The target is a response regulator from Actinomycetes.

Target sequence: MTATPGRRLRIIIADDQASVRQGLELLLGALPDFDVVAAAADGRQAVDQVAEHHPDAILLDLHMPVMDGVEATRILTAEHPEVAIVVLTTYFDDASVLDALRGGARSYLTKDADRKDIAHALRAAADGLAVFDPRVHAALLSA

Starting nanobody binder, numbered sequentially along the chain: QVQLQESGGGLVQAGGSLRLSCAASGNSLLRYIMGWYRQAPGKEREFVAAISSDGSTYYADSVKGRFTISRDNAKNTVYLQMNSLKPEDTAVYYCASLLGGYWGQGTQVTVSS

Predicted complex (target, then binder):
């Protein structure tokens, strides 16, 4: 799936912190080629919002209440394989990252990523490409 | 890791100004998207402003034109200049990384009528 010039990339943000969701909506919404179509506070909402909005990609926090990001990834991959999943993690050595990648996540970022890293990962993921933090890439290779 | 400490809060009359500072220790803020958040009594914490590593700034609609976020990388410090303050701006203000990895302890801002 490839973004067309002039078409906005439709994104869902899933993170359990309202403040993070608000900031990311503003940050990504300021980019001319992004459209944040929904936000979710847990993995259940993330799955429901994907089903409702059919985004190009989802930016998905791994540690959320009700349903965590690993479980959400498995369901989304099974039910909505066309949606690119980019996960967020606090630490590059989080075992949940490997589980999410095995479950179908396209790529991931650590929470020290800046705006251009987040946007690049989402654009690449929607085009069918993986973007990995170098520290995580090394961990994946050693597994 | 990064430790964040806010300062500059206080009591101010409506229409007045305050400048908040957020000093970081333990590591450089250079790569982080840094932000200011606020929480009024009985309300959820809300986004106020953010500044990315390239210096681009973002503001909540309620503060646009009144607040200015800036950073001084040499001092490892982020600032929030708050002008034309309103009673609705009364809150505890927190400095944080945008993605929620690091948070300060907060500084009280009280705007009286």
């Amino acid at each position: 799936m490839t973004a067309t010039p002039g078409r906005r990339l439709r994104i869902i943000i899933a993170d359990d912190q309202a403040s993070v969701r608000q900031g990311l909506e503003l940050l990504l919404g300021a980019l001319p080629d992004f459209d944040v179509v929904a936000a979710a506070a847990d993995g259940r909402q993330a799955v429901d919002q994907v089903a409702e909005h059919h985004p190009d990609a989802i930016l998905l926090d791994l540690h959320m209440p009700v349903m965590d990001g690993v479980e959400a990834t498995r369901i989304l991959t099974a039910e909505h394989p066309e949606v690119a999943i980019v996960v967020l993690t606090t630490y590059f050595d989080d075992a949940s990252v490997l589980d999410a990648l095995r479950g179908g996540a396209r790529s991931y970022l650590t929470k020290d990523a800046d705006r251009k890293d987040i946007a690049h990962a989402l654009r690449a993921a929607a085009d069918g490409l993986a973007v990995f933090d170098p520290r995580v890439h090394a961990a994946l290779l050693s597994a | 890791q990064v430790q964040l400490q806010e300062s500059g809060g206080g009591l101010v009359q409506a229409g007045g100004s305050l400048r908040l500072s957020c000093a970081a220790s333990g590591n450089s803020l250079l790569r982080y998207i840094m932000g200011w958040y606020r929480q009024a009594p009985g309300k959820e914490r809300e986004f106020v402003a953010a500044i990315s590593s390239d210096g681009s700034t973002y503001y909540a609609d309620s503060v646009k034109g009144r607040f200015t976020i800036s950073r001084d990388n040499a001092k490892n410090t982020v600032y929030l200049q708050m002008n034309s303050l309103k009673p609705e701006d009364t809150a505890v203000y927190y400095c944080a990384s945008l993605l929620g990895g690091y948070w300060g302890q907060g500084t009280q801002v009280t705007v009286s009528s």

All structures and outcomes here are computed predictions, and none has been confirmed by experiment.

## Step 1: L29I

Q: The binder's Leu29, in CDR1, has no steady contact with the target. What does L29I do?

A: The calculation is essentially indifferent, so the starting design remains the parent sequence. Ile29 also finds no lasting partner, which probably explains why the different branching goes unnoticed.

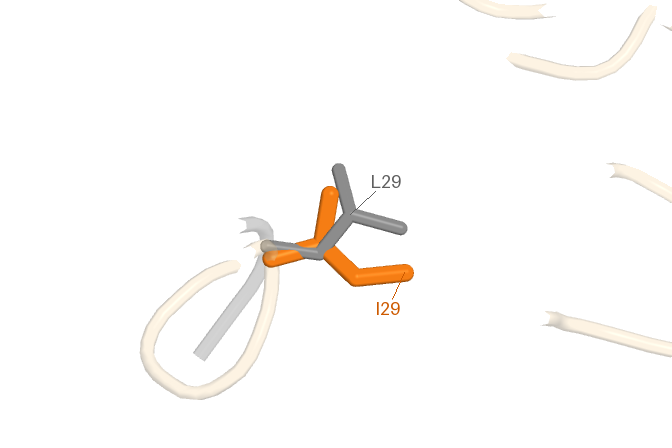
L29I, with the old side chain gray and the new one orange; target residues, blue in close-ups, are too distant to appear. These views use one predicted model apiece and draw its polar contacts as dashes; a bond that most other predictions lack is treated as absent in the text.

## Step 2: S53N/L98A

Q: Binder Ser53 (CDR2) hydrogen-bonds to target Asp114, and binder Leu98 (CDR3) rests against target Gly23 and Leu27. How does S53N/L98A fare?

A: It is strongly disfavored by the calculation and is dropped. No reliable binding arrangement emerges. Alanine may leave a hollow against the target helix, but the two changes cannot be judged separately.

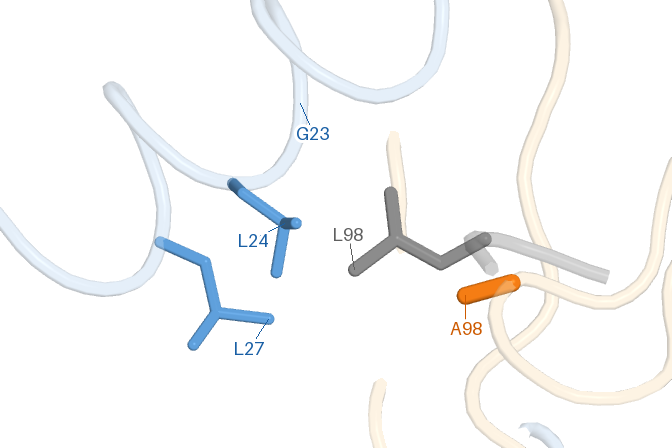
L98A overlaid on the parent's pose, beside target Gly23, Leu24 and Leu27.

## Step 3: L29I/L30S

Q: Neither Leu29 nor Leu30 of the binder consistently touches the target. What follows from L29I/L30S?

A: The result is about level with the parent sequence, which stays. Neither new residue engages the target, suggesting that this stretch of CDR1 contributes little directly.

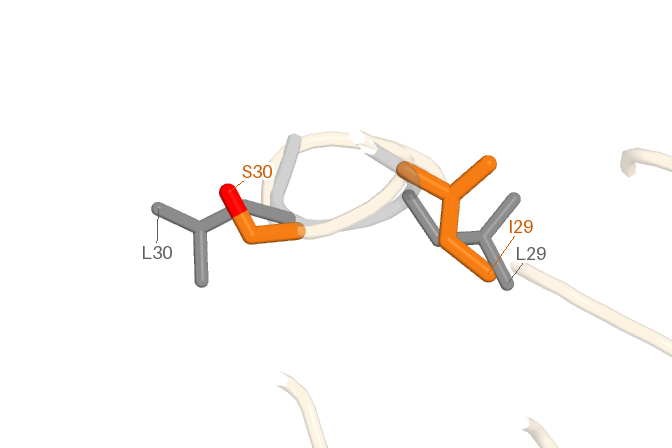
L29I/L30S, with no target residue near enough to draw.

## Step 4: S56I

Q: Binder Ser56, in CDR2, only grazes target Arg115. What happens with S56I?

A: The calculation favors it, and it enters the parent sequence. Ile56 still only grazes Arg115. Nearby, binder Ser52 now lies against that arginine, while binder Tyr58 loses its hydrogen bond and packing there. These contacts do not clearly explain the gain.

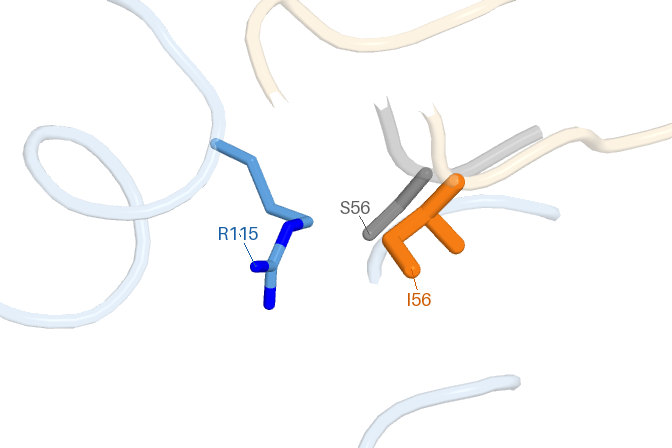
S56I beside target Arg115.

## Step 5: S53G/D54S

Q: Binder Ser53 now just brushes target Asp114, while binder Asp54 forms a salt bridge with target Arg115. How is S53G/D54S received?

A: This pair is heavily disfavored and is not kept. The complex cannot be modelled with confidence. Serine lacks the charge that complements Arg115, and glycine may loosen CDR2; either could be responsible.

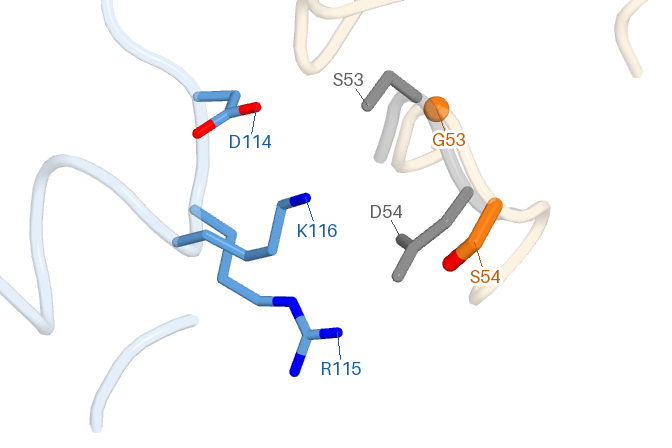
S53G/D54S near target Asp114, Arg115 and Lys116.

## Step 6: S52D/G100Q

Q: Binder Ser52 lies against target Arg115, and binder Gly100 (CDR3) skims target Gln17 and Val20. What comes of S52D/G100Q?

A: Favored by the calculation, both changes join the parent sequence. Asp52 forms a salt bridge with Arg115 and touches target Leu27, while Gln100 hydrogen-bonds to the backbone of target Lys111.

The binder also shifts. Its Arg31 picks up a hydrogen bond to the target's Asp112 backbone and a salt bridge with Asp117. Its Ile33 trades target Asp114 and Arg115 for Leu26, and its Tyr32 stops packing against Asp112. The added polar pairings plausibly help, though neither change is tested alone.

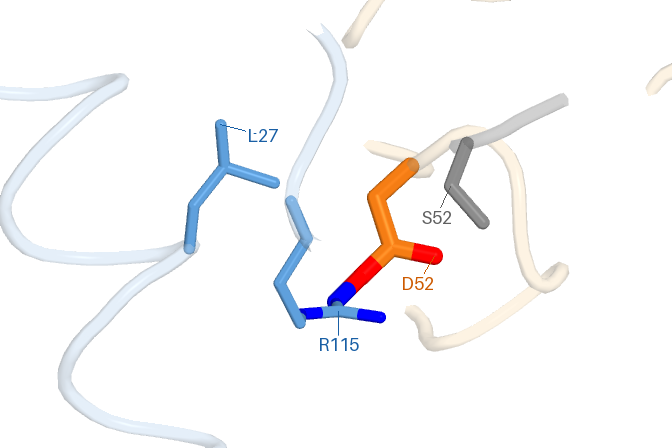
S52D with target Leu27 and Arg115.

## Step 7: L98R

Q: Binder Leu98 sits against target Gly23, and its backbone hydrogen-bonds to target Ser19 and Val20. What is the effect of L98R?

A: The calculation strongly disfavors it, leaving the parent sequence in place. There is no trustworthy pose to inspect. A glycine exposes a flat patch on a helix, which probably suits leucine better than a long, charged arginine.

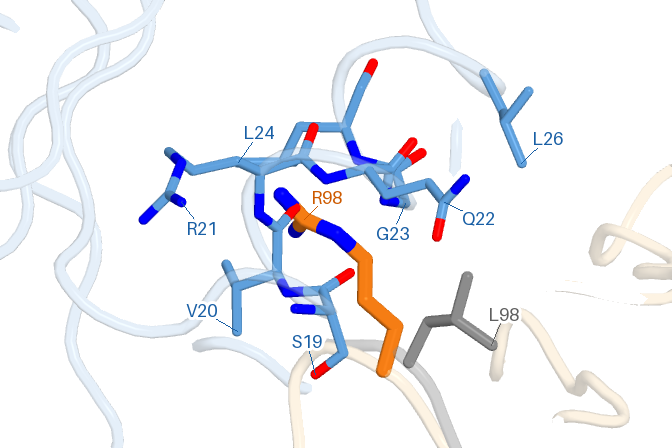
L98R overlaid on the parent's pose, near target residues including Ser19, Val20 and Gly23.

## Step 8: R31L/D52S

Q: Binder Arg31 (CDR1) forms salt bridges with target Asp114 and Asp117 and hydrogen-bonds to the Asp112 backbone. Binder Asp52 pairs with target Arg115 and touches Leu27. Where does R31L/D52S lead?

A: It is disfavored and set aside. Leu31 has no stable contact, and Ser52 hardly reaches Arg115. Binder Tyr32 gains contacts with target Leu27, Asp114 and Arg115, while binder Ile33 and Leu99 lose some packing. The missing salt bridges are the likely cost, although each position's share is unknown.

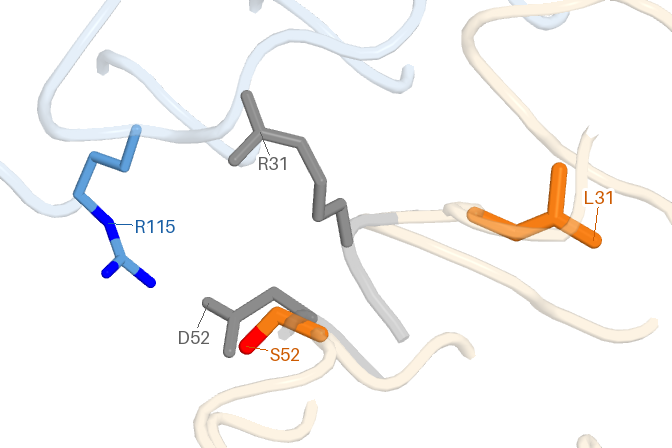
R31L/D52S near target Arg115, with the parent binder overlaid on the new pose.

## Step 9: L99R

Q: Binder Leu99, in CDR3, nestles against target Val20, Gly23 and Leu24. How does L99R compare with the parent sequence?

A: It is disfavored by a wide margin and discarded. The binder's placement becomes uncertain. Presumably these nonpolar helix residues cannot repay the cost of stripping water from arginine's charge.

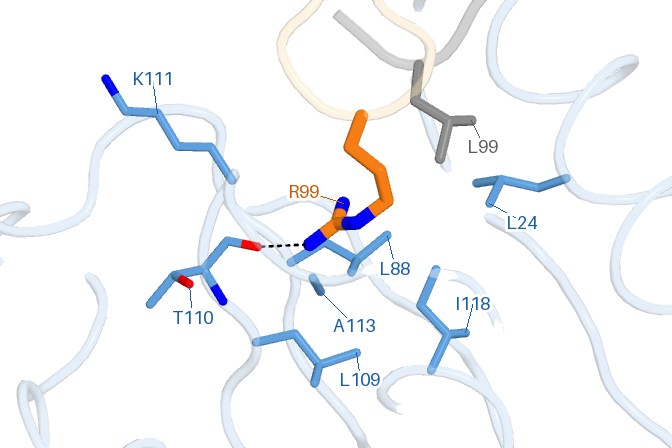
L99R among target residues including Leu24, Lys111 and Ile118.

## Step 10: Y32M/I33S

Q: In the binder's CDR1, Tyr32 hydrogen-bonds to target Asp112, and Ile33 covers target Leu26 and Leu27. What does Y32M/I33S bring?

A: The calculation sharply disfavors the pair, so the parent sequence stands. Met32 has no steady partner, and Ser33 touches only Leu27. Contacts elsewhere rearrange: binder Asp54 gains a salt bridge with target Lys116, but binder Arg31 and Leu98 lose hydrogen bonds to target Asp112 and Ser19, respectively. Both the missing polar group at 32 and the reduced hydrophobic cover at 33 may matter.

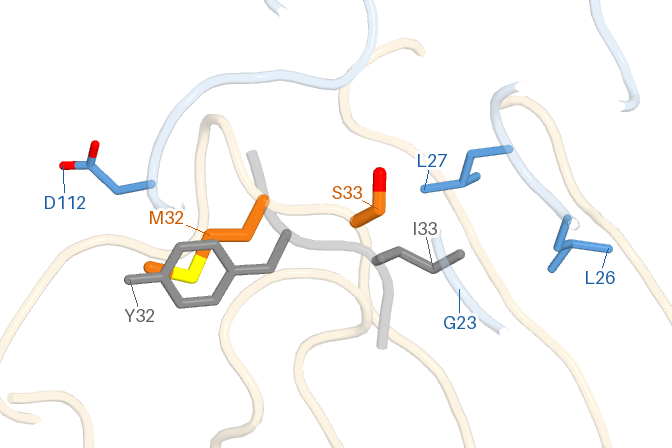
Y32M/I33S with target Gly23, Leu26, Leu27 and Asp112.

## Step 11: Y32R

Q: Binder Tyr32 has its hydrogen bond to target Asp112. What about Y32R on its own?

A: This change is favored by the calculation and is carried into the parent sequence. Arg32 forms a salt bridge with Asp112. Arginine can donate hydrogen bonds as tyrosine does, and its positive charge probably makes it a better match for this acidic loop.

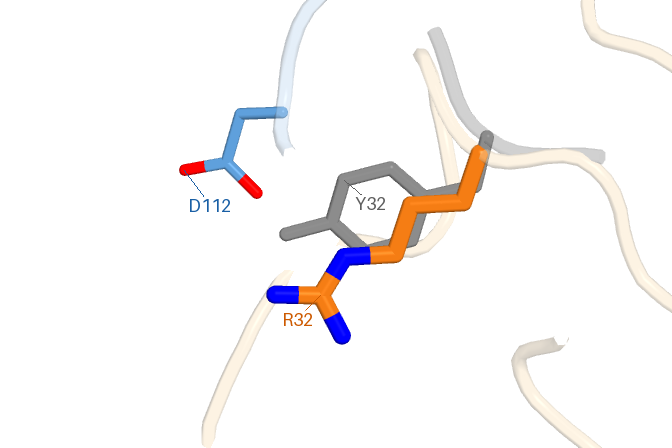
Y32R beside target Asp112.

## Step 12: R31T/D54T

Q: Binder Arg31 has salt bridges with target Asp114 and Asp117, as binder Asp54 does with target Arg115. How does R31T/D54T turn out?

A: The calculation disfavors it, and neither change is retained. Thr31 hydrogen-bonds to the backbone of target Asp112, while Thr54 makes only glancing contact with Arg115. Short, neutral side chains seem a poor substitute for the charge pairs, though the loss cannot be assigned to either site.

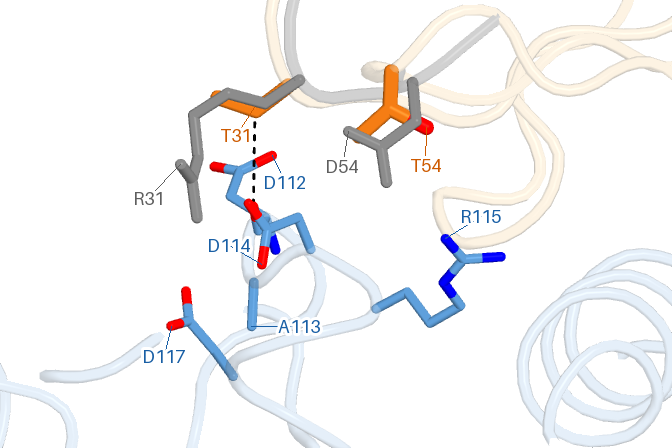
R31T/D54T near target Asp112, Asp114, Arg115 and Asp117.

## Step 13: R31W

Q: Binder Arg31 leans on target Asp114 and pairs with both its charge and that of Asp117. What does R31W alone do?

A: Tryptophan is disfavored, so Arg31 stays. Trp31 makes no lasting contact, although binder Arg32 adds contacts with target Asp112 and Asp114, and binder Leu99 reaches target Leu27. This single change supports the inference that Arg31's salt bridges are useful and that bulk cannot replace them.

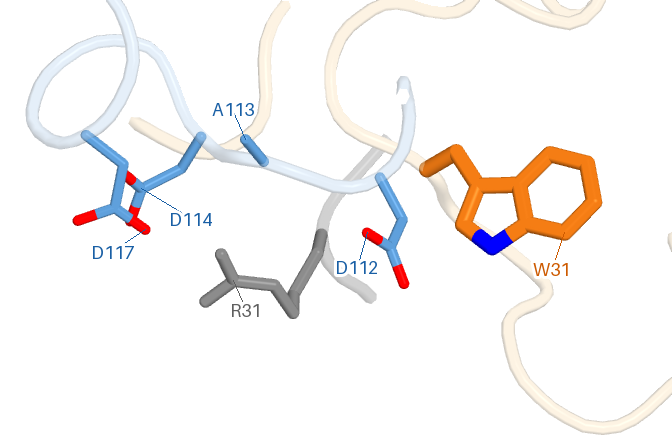
R31W with target Asp112, Ala113, Asp114 and Asp117.

## Step 14: L98H

Q: Binder Leu98 still meets target Gly23 and bonds through its backbone to Ser19 and Val20. What is the verdict on L98H?

A: It is strongly disfavored by the calculation and is not adopted. His98 keeps the backbone hydrogen bonds and touches target Ser19, Gln22 and Gly23, but the binder's framework Tyr37 loses its hydrogen bond to Gln22. A rigid, polar ring may fit this surface less well than leucine, despite its wider contact.

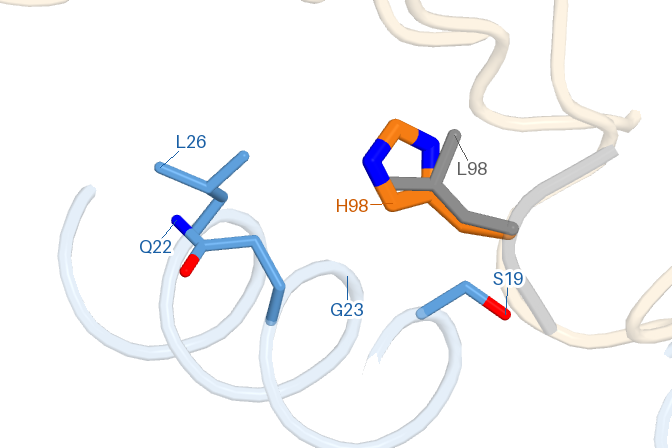
L98H beside target Ser19, Gln22, Gly23 and Leu26.

## Step 15: A50R

Q: Binder Ala50, in CDR2, lightly touches target Leu26. What results from A50R?

A: The calculation heavily disfavors it, and the parent sequence is unchanged. No dependable pose is obtained. Arginine may crowd the interface and push a charge against hydrophobic residues.

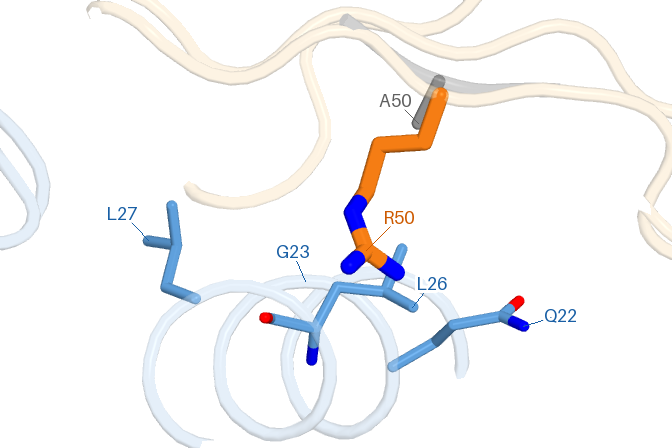
A50R overlaid on the parent's pose, near target Gln22, Gly23, Leu26 and Leu27.

## The resulting design

The best design carries Y32R/S52D/S56I/G100Q. It is strongly favored over the start, and its interface is predicted with confidence.

Final sequence: QVQLQESGGGLVQAGGSLRLSCAASGNSLLRRIMGWYRQAPGKEREFVAAIDSDGITYYADSVKGRFTISRDNAKNTVYLQMNSLKPEDTAVYYCASLLQGYWGQGTQVTVSS

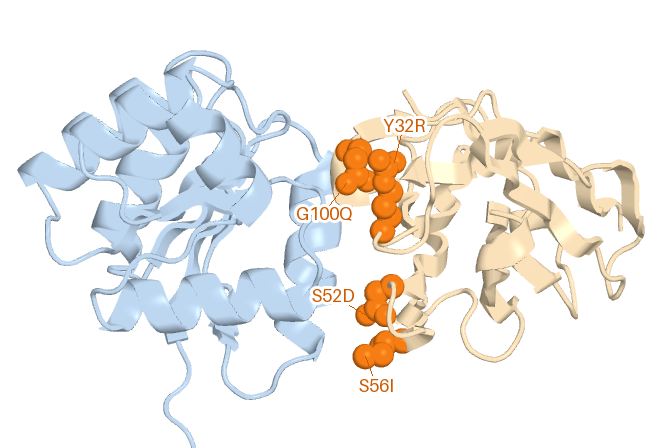
The final complex, with the target pale blue, the binder pale orange and side chains that differ from the start as orange spheres.

## What this target wants

Along the target helix from Ser19 to Leu27, the predictions favor hydrophobic cover. Binder Leu98 and Leu99 lie over the patch formed by target Val20, Gly23 and Leu24, while binder Ile33, Phe47 and Tyr58 gather around target Leu26. Hydrogen bonds from binder Tyr37 and the Leu98 backbone accompany this packing.

From target Asp112 to Asp117, they favor complementary charges: arginines at binder positions 31 and 32 for the aspartates, and aspartates at 52 and 54 for Arg115. Binder Gln100 adds a hydrogen bond to the target's Lys111 backbone, though its separate value is untested. Ile56 is favored for unclear reasons, and positions 29 and 30 tolerate the changes tried.

The predictions argue against removing the charge pairs, placing arginine at binder positions 50, 98 or 99, or using histidine at 98. Shrinking Ile33 or Leu98 also looks risky, although that evidence comes only from paired changes.